# A nanobody against the helix and loops of a bacterial hydrolase

The surface covered by this nanobody was a helical stretch and its neighboring loops on a metal-dependent hydrolase of the endonuclease/exonuclease/phosphatase family, from Actinomycetota. Every structure and binding effect described here was computed, not measured.

Target sequence: MSWNLWWRFGDWQARRRAILAVLAAAQPDLCGLQEVWADRDANLAEWLAGELGMHWAWGPAGEQQGWHDRIGDPSVDFGVAILSRWPIREPHVAELPDDASRPALSALIDAPHATVPFVTTHLSSMPWHSGRRIRQLTWLAEHAATRSVDAHPPVVTGDFNAMPDSDEIRRFQGVLTEPAYPGLSFIDAWRFADPADPGFTWDRRNPAVAVGPVPSARIDYVHIGLRWHGPGQVRSVRLAGTEPVDGVWPSDHAAVVADLSEA

Starting nanobody: QVQLQESGGGLVQPGGSLRLSCTASESILSFIGVGWYRQISGKERELVARIYIESGATDYSDSVKGRFTITRDNTKNTVYLQMNSLKRGDTAVYYCNAVARKGDGFENIWGQGTQVTVSS

In silico complex, binder last:
Amino acid sequence: MSWNLWWRFGDWQARRRAILAVLAAAQPDLCGLQEVWADRDANLAEWLAGELGMHWAWGPAGEQQGWHDRIGDPSVDFGVAILSRWPIREPHVAELPDDASRPALSALIDAPHATVPFVTTHLSSMPWHSGRRIRQLTWLAEHAATRSVDAHPPVVTGDFNAMPDSDEIRRFQGVLTEPAYPGLSFIDAWRFADPADPGFTWDRRNPAVAVGPVPSARIDYVHIGLRWHGPGQVRSVRLAGTEPVDGVWPSDHAAVVADLSEA
Amino acid sequence: QVQLQESGGGLVQPGGSLRLSCTASESILSFIGVGWYRQISGKERELVARIYIESGATDYSDSVKGRFTITRDNTKNTVYLQMNSLKRGDTAVYYCNAVARKGDGFENIWGQGTQVTVSS
């Protein structure tokens, strides 16, 4: 699963209960979470992991000042996180190229069927950052490859802040155009959905999205490194968090949920 | 078969500097990344620094950030680790690592290691 949790924006106290309800219903084995908050007393990912009986890892942004300024509160940090049903080994936090305010978190997940290399990230968000996102995705392909093991392809999740037809996404996937790294391709799990379903993770049906000028878009992904055989093949894909929970929208993003083969 | 040869290890006082070298038997441009791991006695091997070949990005562990610098010389097939402001906690065997493509997967290539000892 990949899900941007919308940090401390909106009614975040009510939203965290809605987030928990969606996660409890979806019952994911692995989650890449973006826009996770932490303060002096609590971390949202730690709290979610505790409520769900899961392991967790924290990936704070290297540079926090811009985030602190956006909400006027230097006590609230920004980051990404992993939740896992299975033990998390070798967690590593990196800063994205050209944006120290944006982290990637990678780890090795000790699943019963294989060690799963798992990455979650949150790319630079401005429309004019396409060239920056190309550089970030070139690094992300290399980083995922250096974390890879023979037993399972890497799973790379996140808010990529880019649409499927963008240069950065096409280059990262390496299917429709020259790959970002020669000989590396990544499978977009949503390509296994109904072709008529655009898979909007940023959807104007959500009031938090509808107030702005930006059209509905698919900008959140579950990517899997291309392997011709073995585990990690996409069985199904869907969205979660697309409806309010007791009148509360859990986030301004929907979650992407992919089911991967174990053999 | 690709080989990695480390050099530049030794004994140094706290606050001192060393430069490690890792020379590959083939072009480093054929790798995804080249870097350094260390094994502190009684602990597991840990990442110290890596340079990614296509992006040119660098990655450091938190314990060495700001003190260590990874660089490369493509003409010499060599990656360097400049270690400044060395601490006793930096005492370890340092291993060069390269990641290469193998079929539809990847392989790790390791050097034999070089000892760094920081002591007064």

Numbering runs sequentially along each chain, without an antibody scheme. The target's helix presented Thr138, Trp139, Glu142, His143, Ala145 and Thr146, mostly to the nanobody's CDR2 loop. CDR1 lay between that helix and target Tyr181, while CDR3 reached across target Leu184 to Arg227 and Trp228. The starting design served as the first running best.

## The helix and its flanking loops

The first mutant combined Ile32Phe and Asp104Asn. Ile32 in CDR1 had rested against target Glu142, Ala145 and Tyr181, and Asp104 in CDR3 had hydrogen-bonded with target Arg227 and Trp228. The predicted verdict on this variant: destabilizing for binding. It could not be placed reliably on the target. Crowding by the phenyl ring or loss of the carboxylate may have been responsible, but the effects were not separable.

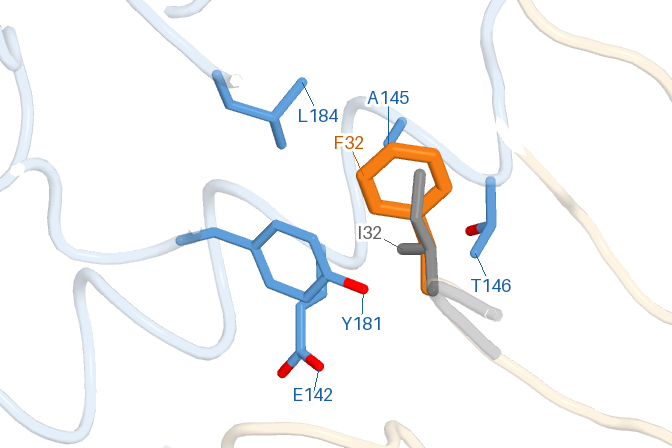
Ile32Phe beside target Glu142, Ala145 and Tyr181, with the old side chain in gray, the new one in orange and target residues in blue. Dashes in these pictures mark polar contacts in a single prediction; the description keeps to bonds found in a majority of the models.

Val99Pro altered a CDR3 residue that lay against target Thr146. The variant's predicted affinity seemed about the same as that of the running best, and it was not kept. Proline still met Thr146, as Ile32 now did, while Arg50 lost its hydrogen bond to that threonine and Phe106 left target Ser148. The gains and losses may have been minor or offsetting.

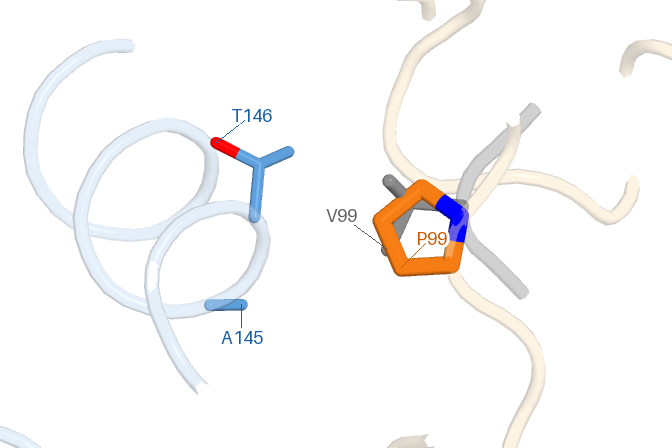
Val99Pro next to target Ala145 and Thr146.

Glu54Asp and Ala57Lys came together in CDR2. Glu54 had touched target Thr138 and Tyr181 and bonded through its backbone to Glu142, while Ala57 had sat against target Trp139. Computed against the running best, the outcome was strongly negative for binding. No dependable complex emerged. A long, charged lysine may have fitted poorly beside the indole, although the shorter acid could also have contributed.

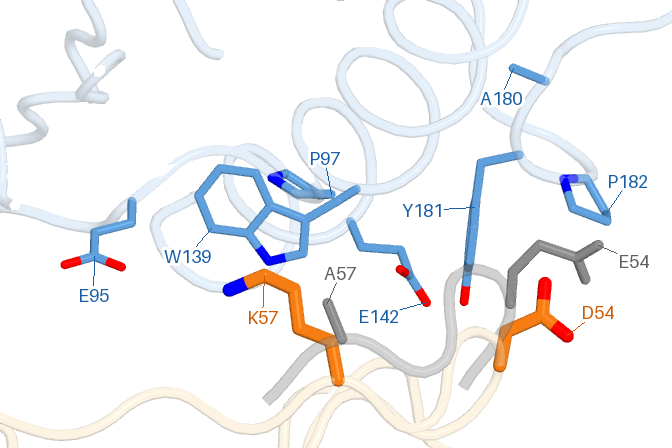
Glu54Asp and Ala57Lys near target Trp139, Glu142 and Tyr181.

Gly105Arg added a side chain where CDR3 had only grazed target Arg227. With this mutation, the complex was predicted to form more readily, and the mutant became the running best. Arg105 lay against Arg227, and binder Arg101 settled onto target Gly183. Two positive charges were now close, but arginines can stack, and the added contact plausibly outweighed the repulsion.

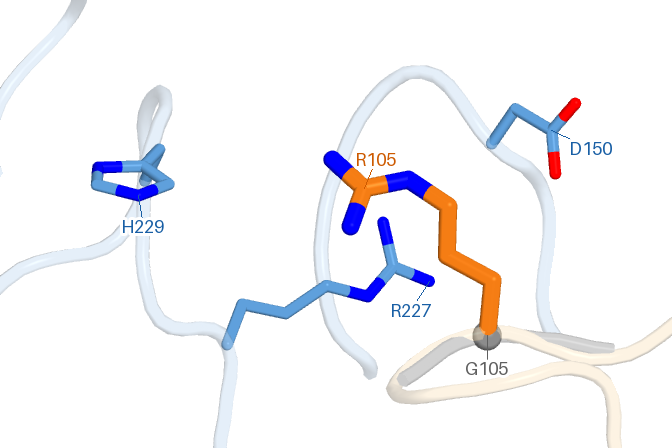
Gly105Arg with target Asp150, Arg227 and His229.

## Around target Glu142, Thr146 and Tyr181

Ser55Tyr replaced a CDR2 serine that nestled against target Thr138 and Trp139 and hydrogen-bonded to Glu142 through both backbone and hydroxyl. The mutation severely compromised predicted affinity, leaving no trustworthy placement of the binder. The bulky ring probably could not fit where serine had, nor put its hydroxyl in the same spot.

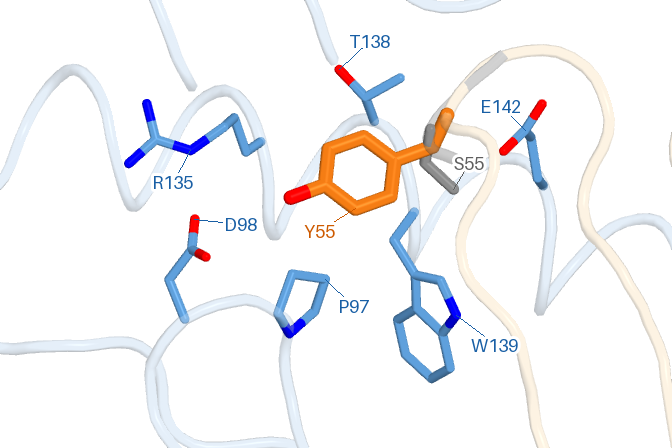
Ser55Tyr among target Thr138, Trp139 and Glu142.

Gly33Ser, Glu54Lys and Gly103Phe changed all three CDRs. Neither glycine had made a lasting contact, and Glu54 had lain against target Thr138 and Tyr181. The computed verdict was stabilizing for binding, and all three mutations were carried forward.

Ser33 hydrogen-bonded to target Thr146, while binder Arg50 lost its own bond there. Lys54 kept the old contacts, including the backbone bond to target Glu142, and extended to Ala180 and Pro182. Phe103 met target Trp228. The new hydrogen bond, the aromatic contact and removal of an acid near Glu142 could each have helped, but none was tested alone.

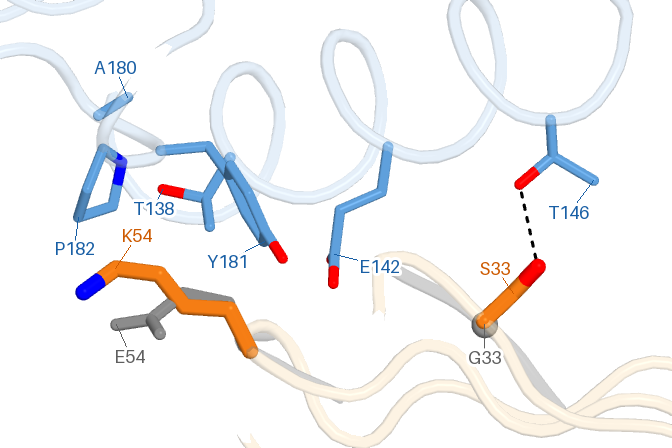
Glu54Lys and Gly33Ser with target Glu142, Thr146, Ala180, Tyr181 and Pro182.

Ser55Gly removed the small side chain held among target Thr138, Trp139 and Glu142. This variant's modelled affinity appeared lower than that of the running best. Only the backbone bond to Glu142 survived. Together with the tyrosine result, this suggested that the position needed both small size and a hydroxyl able to donate to the carboxylate.

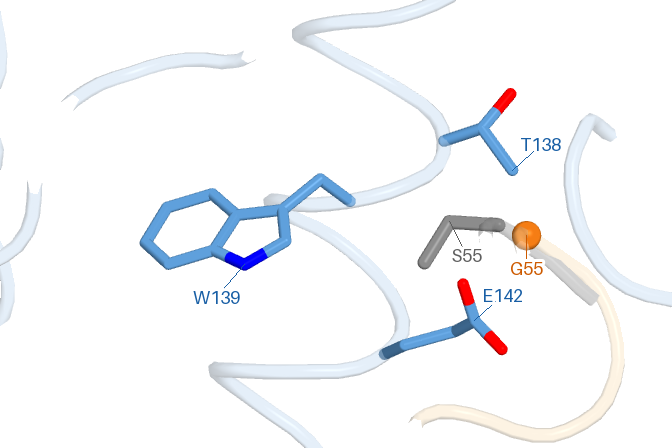
Ser55Gly beside target Thr138, Trp139 and Glu142.

Ser33Arg was paired with Phe106Ile. Ser33 had bonded to target Thr146, and Phe106 in CDR3 had covered target Ala145, Ser148 and Leu184. Relative to the running best, the calculation came out sharply negative for binding. Arg33 still bonded to Thr146, but binder Arg50 and Tyr52 lost contact with it, and Ile106 only brushed Ala145 and Ser148. Arginine may have displaced its neighbors, and isoleucine apparently lacked the ring's reach.

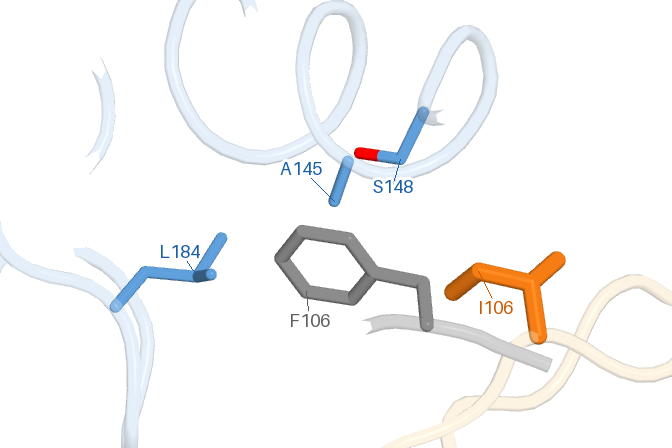
Phe106Ile facing target Ala145, Ser148 and Leu184.

Phe31Leu in CDR1 came with Asp59Gly in CDR2. Phe31 had bonded to target Tyr181 through its backbone, and Asp59 had touched and hydrogen-bonded to target His92. With both mutations, the complex was expected to form more readily, and this became the running best. Leu31 kept the backbone bond, Gly59 made no steady contact, and Lys54 drew away from target Ala180. The contacts did not explain the gain.

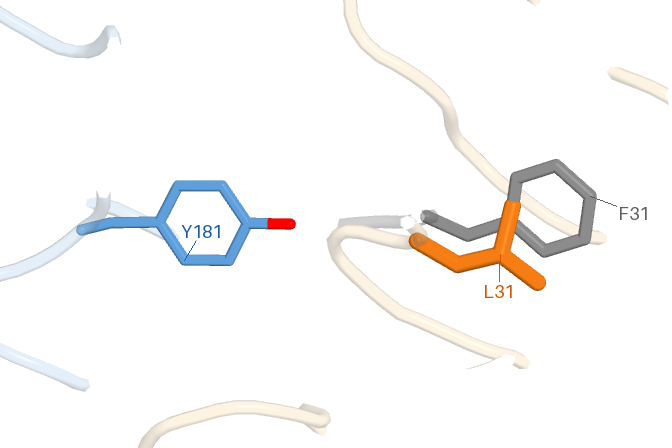
Phe31Leu next to target Tyr181.

## The Arg227 loop and the helix face

Arg105Tyr exchanged an arginine that by now lay against both target Asp150 and Arg227. The mutation cut predicted affinity sharply. Tyrosine made only glancing contact with either residue. Its rigid, neutral ring probably could not follow the flexible arginine's path or complement the negative charge of Asp150.

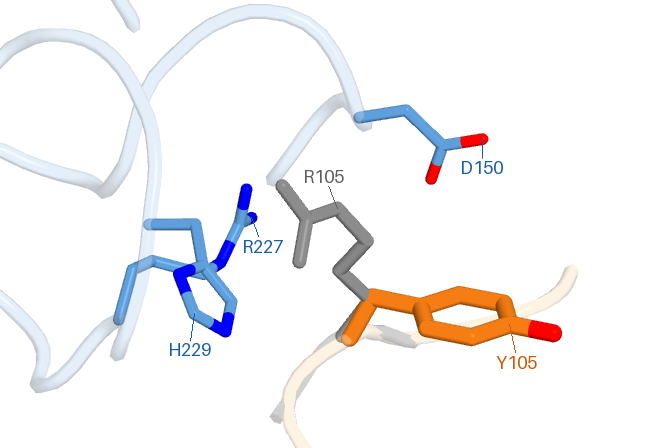
Arg105Tyr near target Asp150, Arg227 and His229.

Arg105Gly restored the starting residue at that same site between target Asp150 and Arg227. The predicted verdict on the reversion: destabilizing for binding. Glycine scarcely reached Arg227, and binder Asp104 lost its backbone bond to that residue. A new salt bridge from binder Lys102 to Asp150 did not compensate. Arginine may therefore have helped position the loop as well as supplying contact.

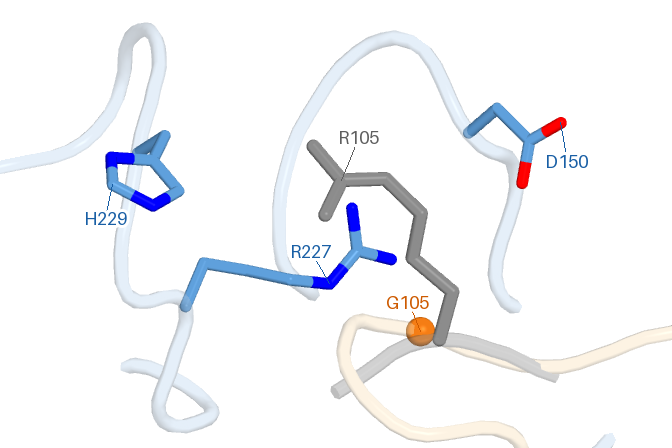
Arg105Gly with target Asp150, Arg227 and His229.

Tyr52Ala removed a CDR2 ring that spanned target Trp139, Glu142, His143 and Thr146 and hydrogen-bonded to His143. Predicted affinity was far below that of the running best. Alanine touched only Glu142, and the binder shifted. CDR1 lost its bonds to target Tyr181 and Thr146, although new ones formed elsewhere to the backbones of target Gly183 and Ser148. The tyrosine seemed to set how the whole nanobody sat on the helix.

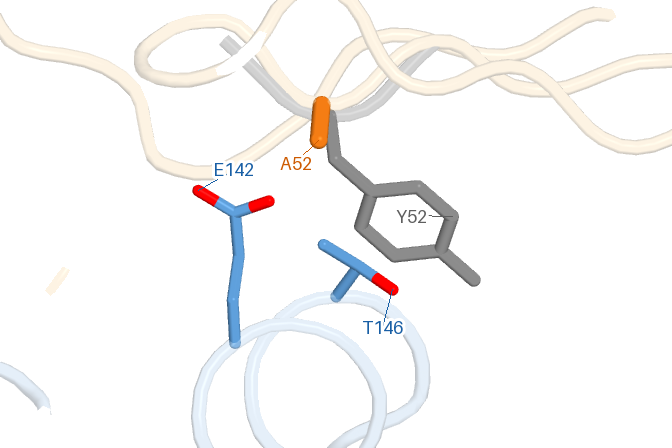
Tyr52Ala near target Glu142 and Thr146, with the old binder laid onto the new pose.

Arg105Ile put a branched hydrocarbon in place of the arginine touching target Asp150 and Arg227. Computed against the running best, the result was negative for binding. Isoleucine kept contact with Arg227 but not Asp150. Removing the like-charge pair apparently did not repay the loss of reach and of a positive charge near the aspartate.

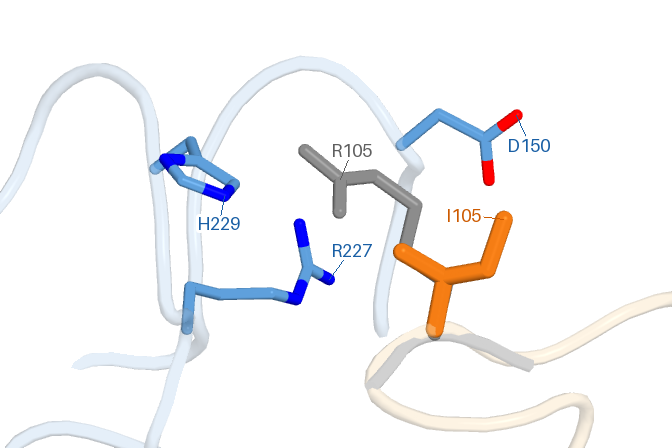
Arg105Ile beside target Asp150, Arg227 and His229.

## Across target His143, Leu184 and Trp228

Tyr52Trp was combined with Arg101Lys. Tyr52 had lain along the helix, bonded to target His143, and Arg101 had rested on target Gly183 and Leu184. With these mutations, the complex was predicted to form much less readily. Trp52 kept target Trp139 and Glu142 and bonded to Thr146, but lost His143. Lys101 retained its neighbors and added a bond to the Gly183 backbone. The lost histidine contact was the likelier cause, though it was not isolated.

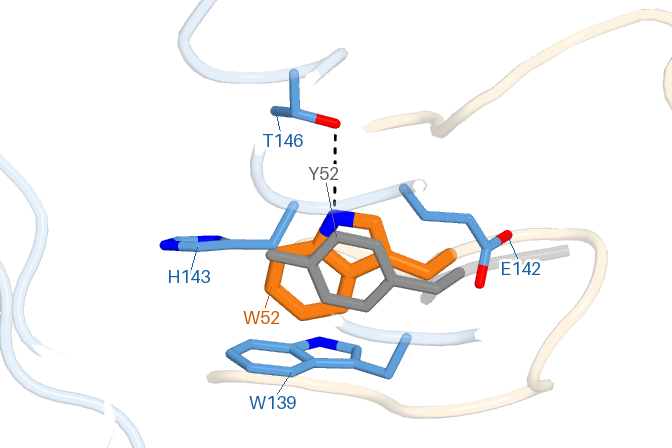
Tyr52Trp against target Trp139, Glu142, His143 and Thr146.

Ala57Ser, Asp104Glu and Phe106Trp each enlarged a contact residue. Ala57 had touched target Trp139, Asp104 had held target Arg227 and Trp228, and Phe106 had covered target Ala145, Ser148 and Leu184. Together the mutations greatly compromised modelled affinity. Ser57 and Trp106 kept their contacts, and the latter added target Pro154, whereas Glu104 held Trp228 but lost Arg227. The longer acid may have displaced the loop, but the contacts only partly explained so large a drop.

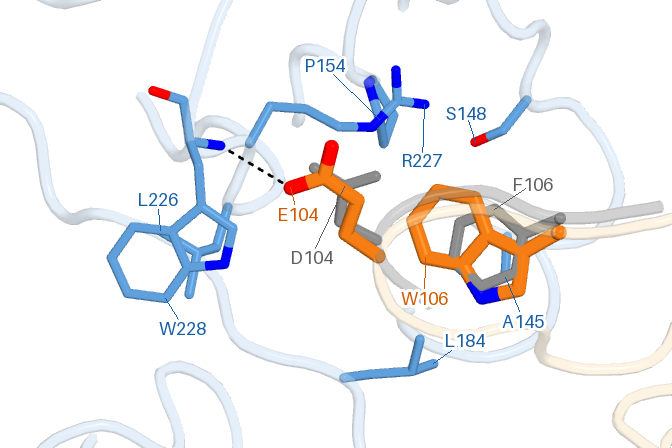
Phe106Trp and Asp104Glu with target Ala145, Pro154, Leu184, Arg227 and Trp228.

Phe103Arg, Asp104Asn and Arg105Pro rewrote the CDR3 segment that had engaged target Trp228, Arg227 and Asp150. The computed verdict was strongly destabilizing for binding, and the binder's position became uncertain. Losing the aromatic ring, neutralizing the acid and constraining the backbone with proline could each have undone this part of the interface.

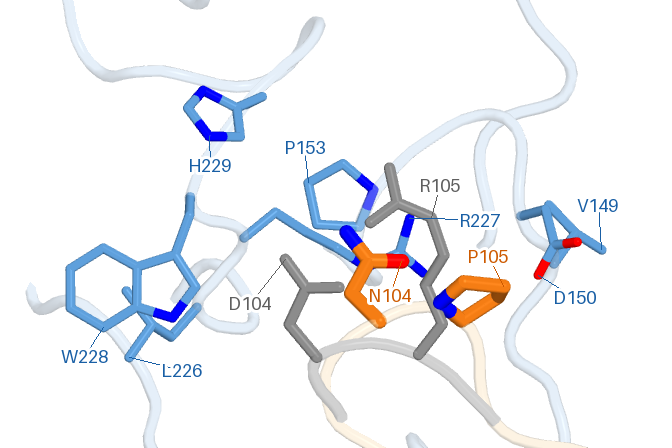
Asp104Asn and Arg105Pro near target Asp150, Arg227 and Trp228, with the variant laid onto the earlier design's pose.

Tyr52Phe, Ser55Leu and Arg105Lys changed the residues whose hydroxyls bonded to target His143 and Glu142, along with the arginine beside target Asp150 and Arg227. The variant's predicted affinity appeared far lower than that of the running best. No reliable arrangement was found. Loss of both hydroxyls and added bulk at position 55 were plausible causes, and the lysine's own effect remained unknown.

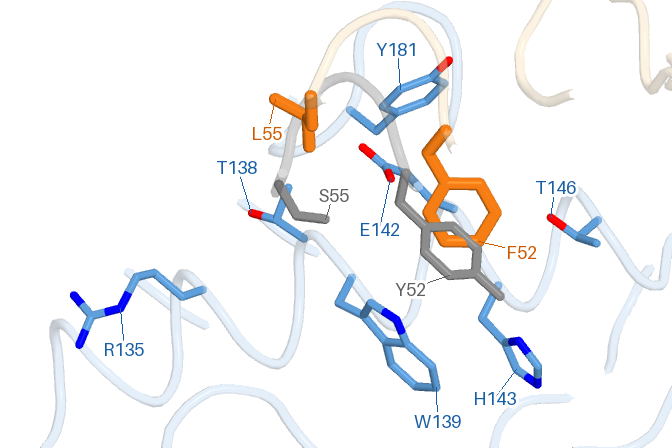
Tyr52Phe and Ser55Leu among target Thr138, Trp139, Glu142 and His143.

## The whole interface

The best design overall carried Phe31Leu, Gly33Ser, Glu54Lys, Asp59Gly, Gly103Phe and Gly105Arg, and was predicted to bind far better than the starting nanobody.

Final sequence: QVQLQESGGGLVQPGGSLRLSCTASESILSLISVGWYRQISGKERELVARIYIKSGATGYSDSVKGRFTITRDNTKNTVYLQMNSLKRGDTAVYYCNAVARKFDRFENIWGQGTQVTVSS

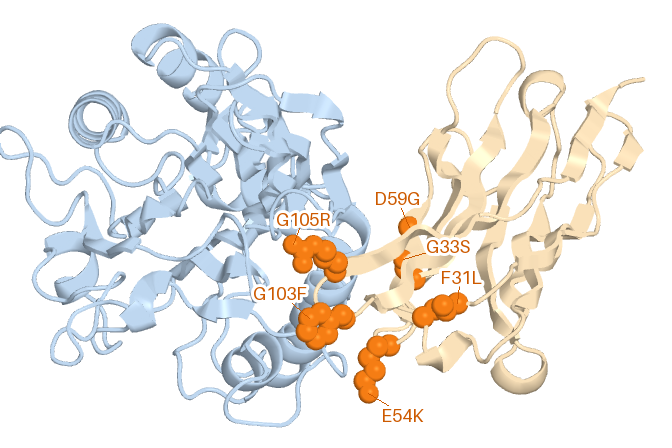
The final complex, with the target in pale blue, the binder in pale orange and side chains that differ from the start as orange spheres.

On the helix, the predictions favored tyrosine at binder position 52, lying across the surface and bonding to target His143, and serine at 55, whose hydroxyl joined the backbone of binder residues 53 to 55 in holding target Glu142. In CDR3 they favored arginine at 105, long enough to meet both target Asp150 and Arg227, over glycine, isoleucine or tyrosine. Single mutations supported each of these preferences.

Evidence from combined mutations was less direct. It favored a small hydrogen-bonding residue at 33 for target Thr146, lysine at 54 by target Tyr181, phenylalanine at 103 and aspartate at 104 for target Trp228, and phenylalanine at 106 over target Ala145 and Leu184, with binder Ile32 and Ala57 left in place. The ring at binder position 31 and the bond from Asp59 to target His92 appeared dispensable.

The predictions argued against resizing binder residues 52 and 55, removing their hydroxyls, or giving up CDR3's contacts with target Asp150, Arg227 and Trp228. Even conservative swaps fared poorly when combined at these closely fitted positions, whereas glycines with little or no target contact offered room to add side chains.